Researcher: The target is heat shock factor-binding protein 1-like protein 1, from amniotes, possibly a single domain of it: MDTRGPETPGGAVLRDAAENLIQELQEHFQALTATLTIRMEEMGHRIEDLQKNVNDLMVQAGIENSIKEQMLKA

The starting design is a 90-residue minibinder: LSSKRRRRIVDDAKDRIIDEVDDEKDAIQDIADSFEEPQEKIIRRLLENGIVDDDLADDLKDAGEDIVDGKLDEVEDIRDDYLDRLEALL

Structure prediction before any mutation:
């Protein structure tokens, strides 16, 4: 007897359970990745803001020195 | 601006970046720890239903660890890049 037709009801239930569990695990890894990515992006913004603040301080200090040098020359 | 003041500004910023990255690595590990029990429950159900064997279950656990290790490596690379950028201001 050839059984190449549709799978049995028990086989369909196992396949559906497997697909659901595999999808649940995929969603779990996606949630872990997304949570960590969001946190790292927030850290990256804080670090970039720090870098910008340092750059601004260095530029301002250069301007102040130039003004001071001009006043001493007068 | 004295070279001493410039050096202090940069060194203070470097210290803050190191602290930010150390805190983030701790947070990443805490998040990873909070994901372990849900992950174990899913993998145990896969094992109990005969969907995976022990070897594949171990590979799936390793995949979760690789995600976390990859993020830890990325945070360290970000730290090192910004430390170099700050030093370049001197």
């Amino acid at each position: 007897m050839d059984t190449r037709g549709p799978e049995t009801p028990g086989g369909a239930v196992l396949r559906d359970a497997a697909e659901n569990l595999i999808q649940e695990l995929q969603e779990h890894f996606q949630a872990l990745t997304a949570t960590l990515t969001i946190r790292m992006e927030e850290m990256g913004h804080r670090i970039e803001d720090l870098q910008k603040n340092v750059n601004d301080l260095m530029v301002q200090a250069g301007i102040e020195n130039s003004i001071k040098e001009q006043m001493l020359k007068a | 601006l004295s070279s001493k003041r410039r050096r202090r500004i940069v060194d203070d910023a470097k210290d803050r970046i190191i602290d930010e990255v150390d805190d983030e690595k701790d947070a990443i590990q805490d998040i990873a720890d909070s994901f372990e029990e849900p992950q174990e429950k899913i993998i145990r159900r896969l094992l109990e239903n005969g969907i995976v064997d022990d070897d594949l279950a171990d590979d799936l656990k390793d995949a979760g660890e690789d995600i976390v290790d990859g993020k830890l490596d990325e945070v360290e690379d970000i730290r090192d890049d910004y430390l170099d950028r700050l030093e370049a201001l001197l």

Where do they meet?

Modeller: Every structure here is computed, and every verdict on binding comes from a prediction of the interface rather than a measurement. The site is a long helical surface running from target L14 to E64. It mixes nonpolar residues such as L21, L25, F29, L32, L36, M40 and M43 with polar ones such as H28, T37, R39 and R46. The binder lays two helices, joined by a loop, along this surface. Each trial edits the best design so far, the baseline, and is compared with it.

Researcher: What does K71R do in the binder's second helix?

Modeller: It is predicted to be strongly deleterious. Binder K71 lies against target L36 and M40 and hydrogen-bonds to T37, whereas the arginine variant cannot be placed reliably on the target. The charge is unchanged, so the bulkier, branched tip may be the problem. The starting design remains the baseline.

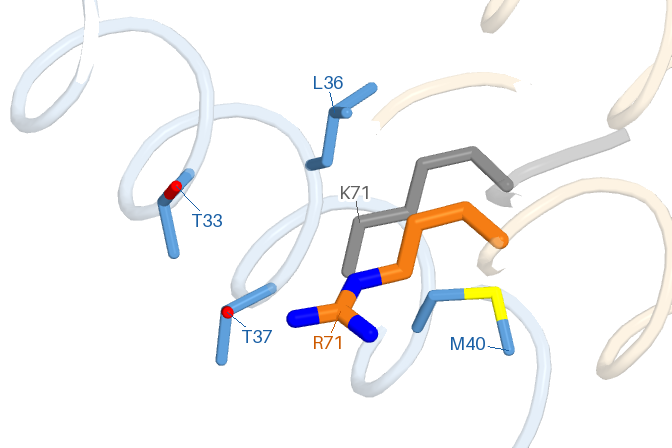
Binder K71R, with the old side chain in gray, the new one in orange, and target T33, L36, T37 and M40 in blue. The close-ups each come from a single predicted structure, whose polar contacts are dashed; some don't hold up in repeat predictions, and the text doesn't count them.

Researcher: What about D23N with L46M, both in the first helix?

Modeller: The pair is computed to be favorable and becomes the baseline. Binder position 23 has no lasting contact before or after. Binder L46 reaches only target L21, while M46 also reaches I22 and L25, and binder I51 gains target L21. Flexible methionine plausibly covers this nonpolar patch better, though the trial does not separate the edits.

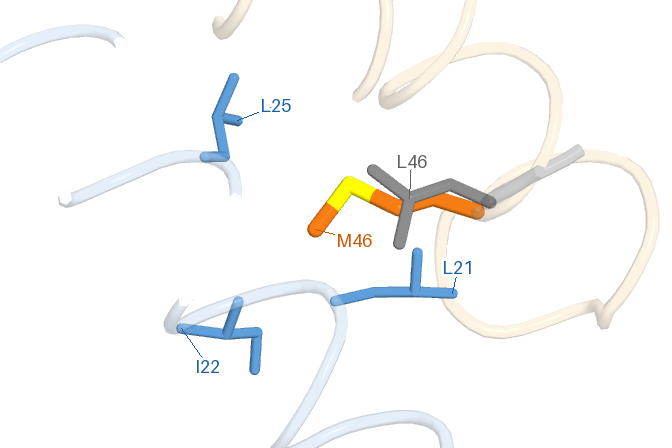
Binder L46M with target L21, I22 and L25.

Researcher: And V75A, in the second helix?

Modeller: It outperforms the baseline in silico and is carried forward. Valine touches target M40 and M43, and alanine keeps only M40. Elsewhere, binder V21 gains target M43 and binder L86 gains target Q51, while binder K71 loses target M40. A smaller side chain may let the neighboring surfaces settle together.

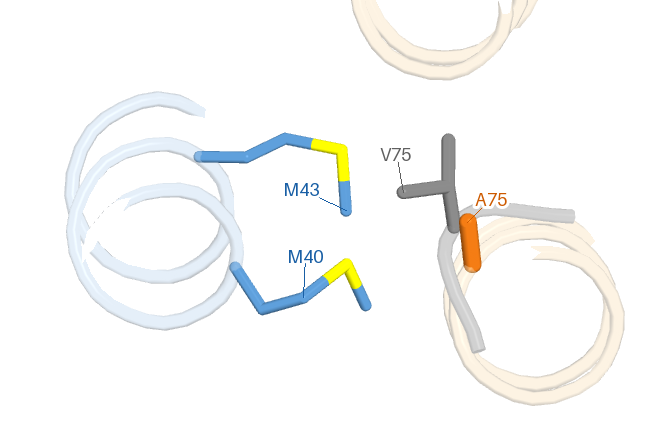
Binder V75A with target M40 and M43.

Researcher: How does E74M, next door, fare?

Modeller: It is predicted to be neutral, so the baseline stays. Glutamate and methionine both merely graze target M40, and binder V21 loses target M43. With so little contact, a nonpolar side chain probably has little surface to bury.

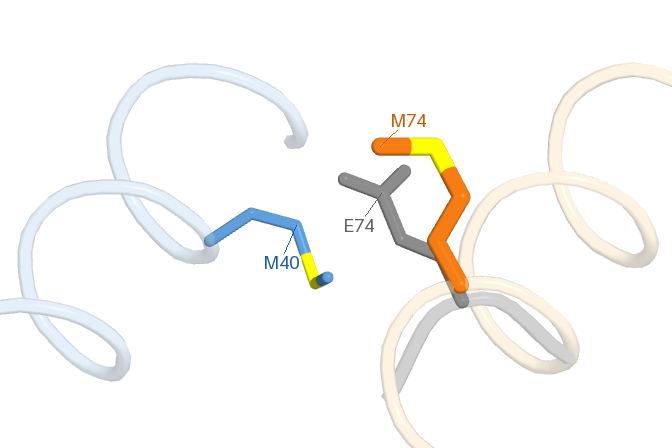
Binder E74M beside target M40.

Researcher: What happens with N49V, at the end of the first helix?

Modeller: The variant performs about like the baseline in silico and is not kept. Asparagine only brushes target L14 and L21, while valine rests against L21. That nonpolar pairing makes chemical sense, but may be too peripheral to matter.

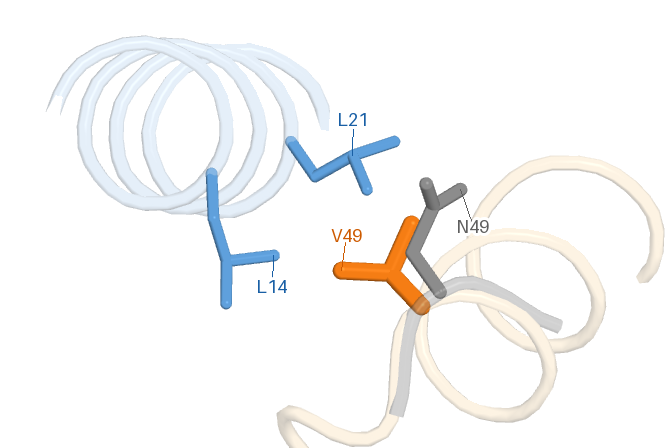
Binder N49V with target L14 and L21.

Researcher: And E74D, in the second helix?

Modeller: This edit is computed to be neutral, and E74 stays. Aspartate keeps the negative charge on a shorter side chain and, like glutamate, hardly meets target M40. Binder L86 loses target Q51 without evident cost.

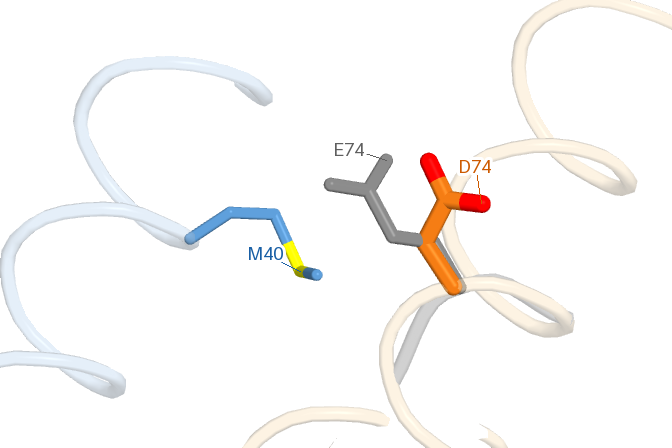
Binder E74D beside target M40.

Researcher: What does I51V do in the loop?

Modeller: The prediction is again neutral, leaving the baseline unchanged. Isoleucine touches target A18 and L21, and the smaller valine touches A18 and I22. Binder N49 picks up target L21, while binder L86 loses target Q51. The nonpolar contacts seem to be redistributed with no net gain.

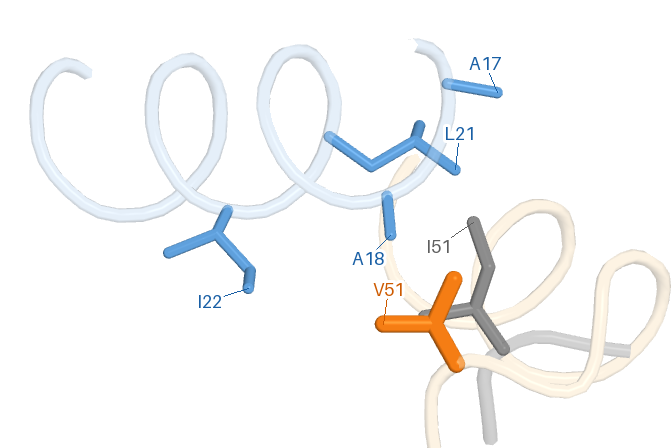
Binder I51V with target A17, A18, L21 and I22.

Researcher: What about I67F with E74V, both in the second helix?

Modeller: Together they are computed to be highly unfavorable and are dropped. In the baseline, binder I67 nestles against target F29, L32 and T33, and binder E74 skims target M40. The variant has no dependable predicted arrangement on the target. An aromatic ring may crowd the space that isoleucine fills, but neither edit can be blamed alone.

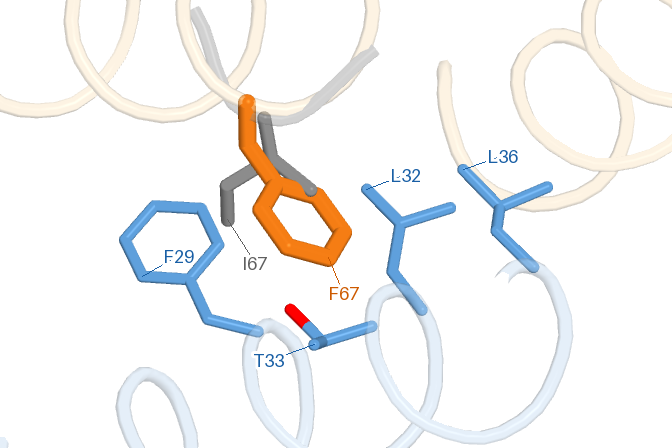
Binder I67F, with the variant laid onto the earlier design's pose, beside target F29, L32, T33 and L36.

Researcher: And Q39H in the first helix, with K71I in the second?

Modeller: That variant underperforms by a wide margin in silico and is discarded. The binder shifts position. Its Q39 lies against target H28, but H39 sits by target M40, M43, G44 and I47, hydrogen-bonding to the backbone of M40 and G44. Binder I71 keeps target L36 and adds L32, but cannot make lysine's hydrogen bond to T37. Binder V21, F35 and I51 lose target M43, H28 and L21, respectively. The original polar side chains may help align the helices, though their roles are not separated here.

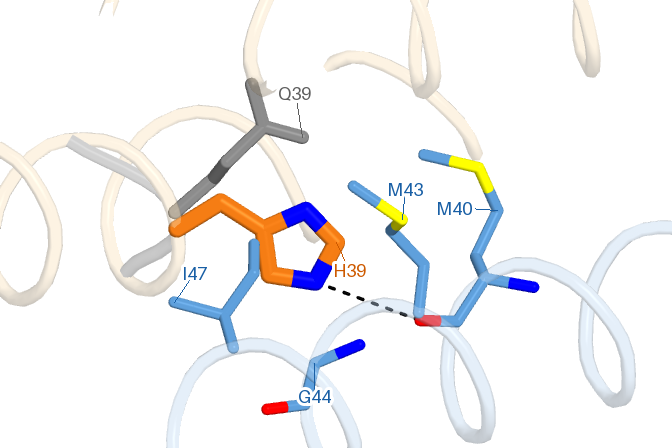
Binder Q39H, with the old binder laid onto the new pose, beside target M40, M43, G44 and I47.

Researcher: How about V10A in the first helix and L60G in the second?

Modeller: The combination is predicted to be deleterious, so the baseline holds. Binder position 10 only grazes target M58 either way. Binder L60 rests on target L25, whereas glycine just brushes F29, and binder L86 loses target Q51. Glycine removes nonpolar surface and tends to destabilize helices, a plausible cause, although V10A may contribute.

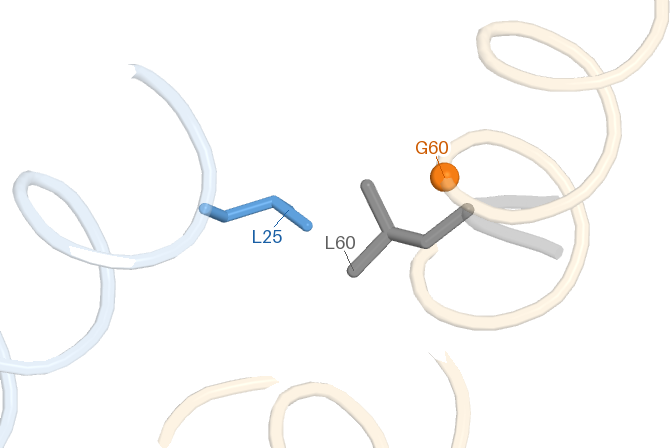
Binder L60G beside target L25.

Researcher: What comes of V21F in the first helix with Y82H in the second?

Modeller: They are computed to be neutral overall and are not adopted. Binder F21 makes less contact with target M43 than valine does. Binder H82 keeps tyrosine's contacts with target I47, E48 and Q51, including the hydrogen bond to E48, and adds a hydrogen bond to Q51. Binder R85 also gains target Q51. Gains and losses may cancel, or each may be minor.

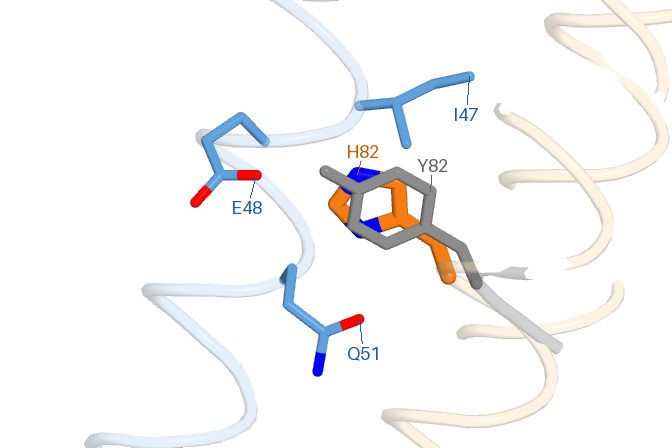
Binder Y82H with target I47, E48 and Q51.

Researcher: And Q39N alone, in the first helix?

Modeller: It roughly matches the baseline in silico, so Q39 stays. Glutamine lies against target H28, while the shorter amide hydrogen-bonds to H28 and touches L25. Binder I42 gains target L21 as binder I51 loses it, and binder R45 loses its salt bridge to target E24. Either amide appears to suit this spot.

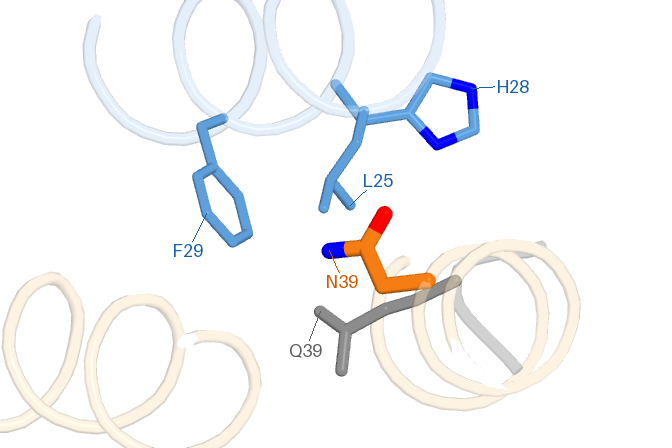
Binder Q39N with target L25, H28 and F29.

Researcher: What does F35Y do, a turn away?

Modeller: It is predicted to be neutral and is left out. Both rings lie against target H28, A31 and L32. Tyrosine adds a hydrogen bond to target T35 and a backbone hydrogen bond with H28. These may only repay the cost of taking polar groups out of water.

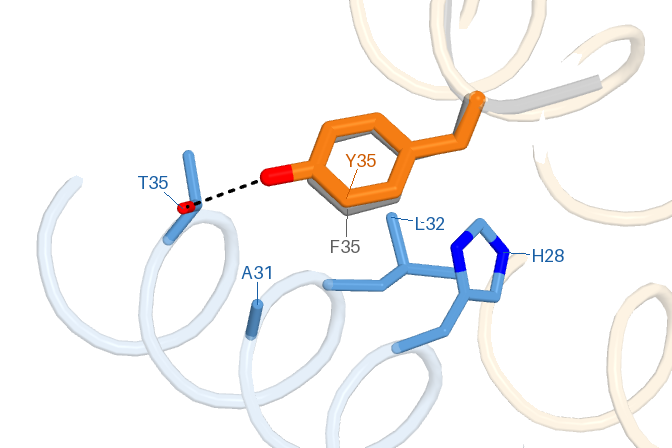
Binder F35Y with target H28, A31, L32 and T35.

Researcher: What about M46R in the first helix with E74R in the second?

Modeller: This pair is computed to be unfavorable, and neither is kept. Arginine at binder position 46 retains target L21 but trades I22 and L25 for a hydrogen bond to N20 and a salt bridge to E24. Binder R74 meets target M40 more fully than glutamate does. Binder R45 and I51 lose target L21, with I51 gaining target A17. The polar links may not make up for lost nonpolar cover, but the edits are not isolated.

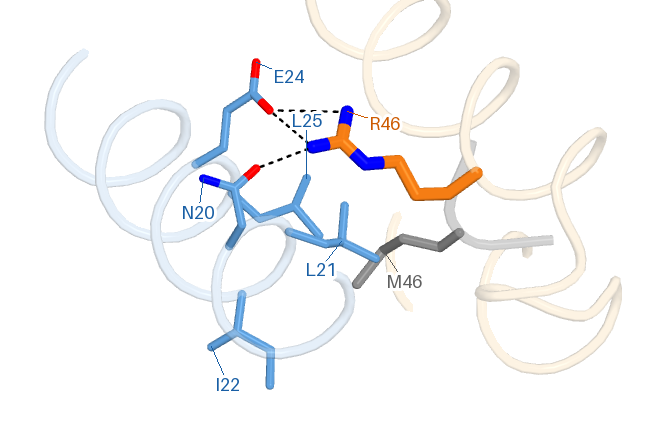
Binder M46R with target N20, L21, I22, E24 and L25.

Researcher: And G64F with L86I, in the second helix?

Modeller: They are predicted to be strongly deleterious, so the baseline stands. Binder G64 scarcely reaches target F29 and L32, while phenylalanine presses against both. Binder position 86 touches target Q51 and V54 either way, and binder R85 and L89 gain target Q51 and V54, respectively. These contacts do not explain the decline.

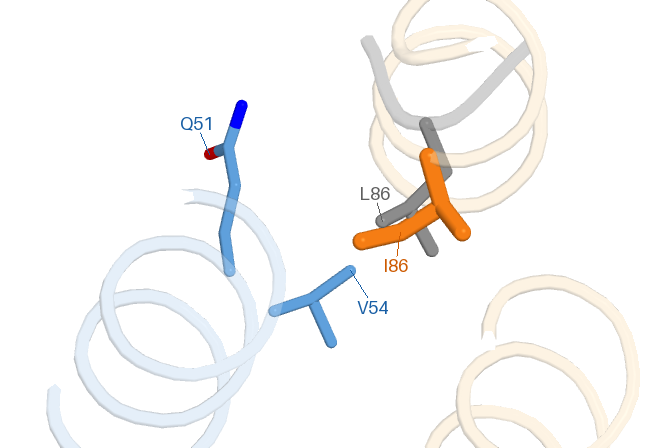
Binder L86I with target Q51 and V54.

Researcher: How does E24T, in the first helix, fare?

Modeller: It is predicted to be beneficial and joins the baseline. Glutamate forms salt bridges with target R39 and R46. Threonine gives these up for a hydrogen bond to R39, still lying against R39 and M43. Binder A27 gains target R39 and binder A75 regains target M43, while binder I17, I31 and Y82 lose packing against target I47, R39 and E48, respectively. A compact polar residue may allow a fit that outweighs the lost charge pairing.

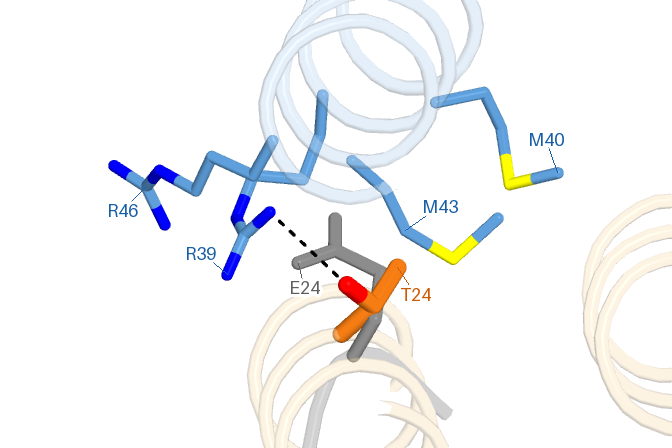
Binder E24T with target R39, M40, M43 and R46.

Researcher: What about R5M with T24Q, both in the first helix?

Modeller: The variant greatly underperforms in silico and is set aside. In the baseline, binder R5 touches target A61 and forms a salt bridge with E64, while binder T24 engages target R39 and M43. No trustworthy placement emerges after the edits. Losing the salt bridge, lengthening side chain 24, or both could be responsible.

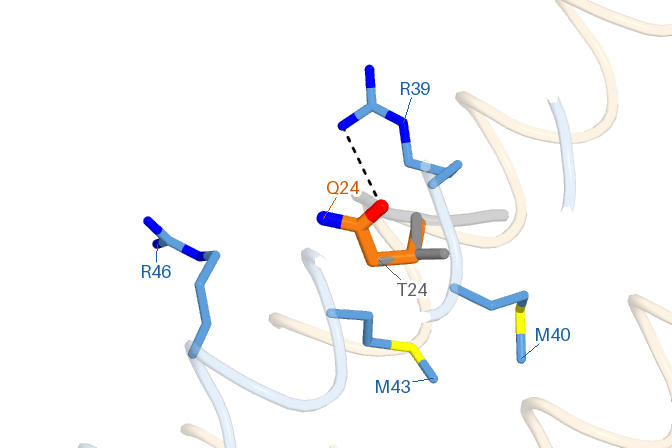
Binder T24Q with target R39, M40, M43 and R46.

Researcher: Which design is best overall?

Modeller: The one carrying D23N, E24T, L46M and V75A. It far outperforms the start in silico, and its interface is predicted with confidence. Its sequence is: LSSKRRRRIVDDAKDRIIDEVDNTKDAIQDIADSFEEPQEKIIRRMLENGIVDDDLADDLKDAGEDIVDGKLDEAEDIRDDYLDRLEALL

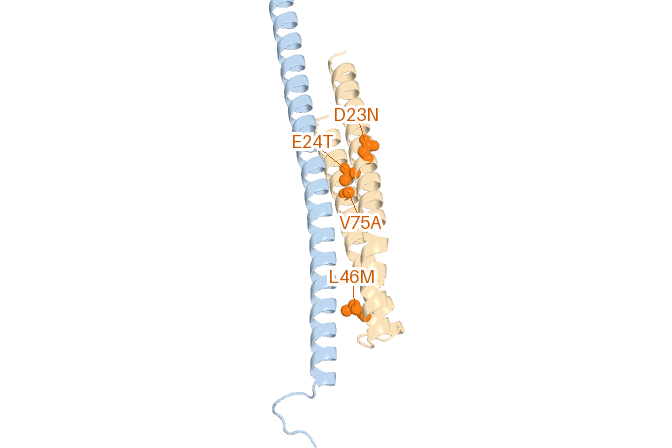
The whole final complex, with the target in pale blue, the binder in pale orange and the side chains that differ from the start as orange spheres.

Researcher: What does this target want from a binder?

Modeller: The predictions favor a long nonpolar face with side chains sized to fit. Binder M46 and L60 cover the patch around target L25, an aromatic ring at binder 35 lies by target H28 and L32, and binder I67 meets target F29 and L32. Near target M40 and M43, they favor small residues: alanine at binder 75 and threonine at 24. The favored designs also keep binder K71 by target T37, an amide at binder 39 by target H28, and binder R5 by target E64.

They disfavor arginine at binder 71. With less certainty, since these edits come in pairs, they also argue against phenylalanine at binder 64 or 67, glycine at 60, arginine at 46, and the combinations Q39H with K71I and R5M with T24Q. The single edits at binder 49, 51 and 74 make little difference, and extra contacts or hydrogen bonds do not by themselves improve predicted binding.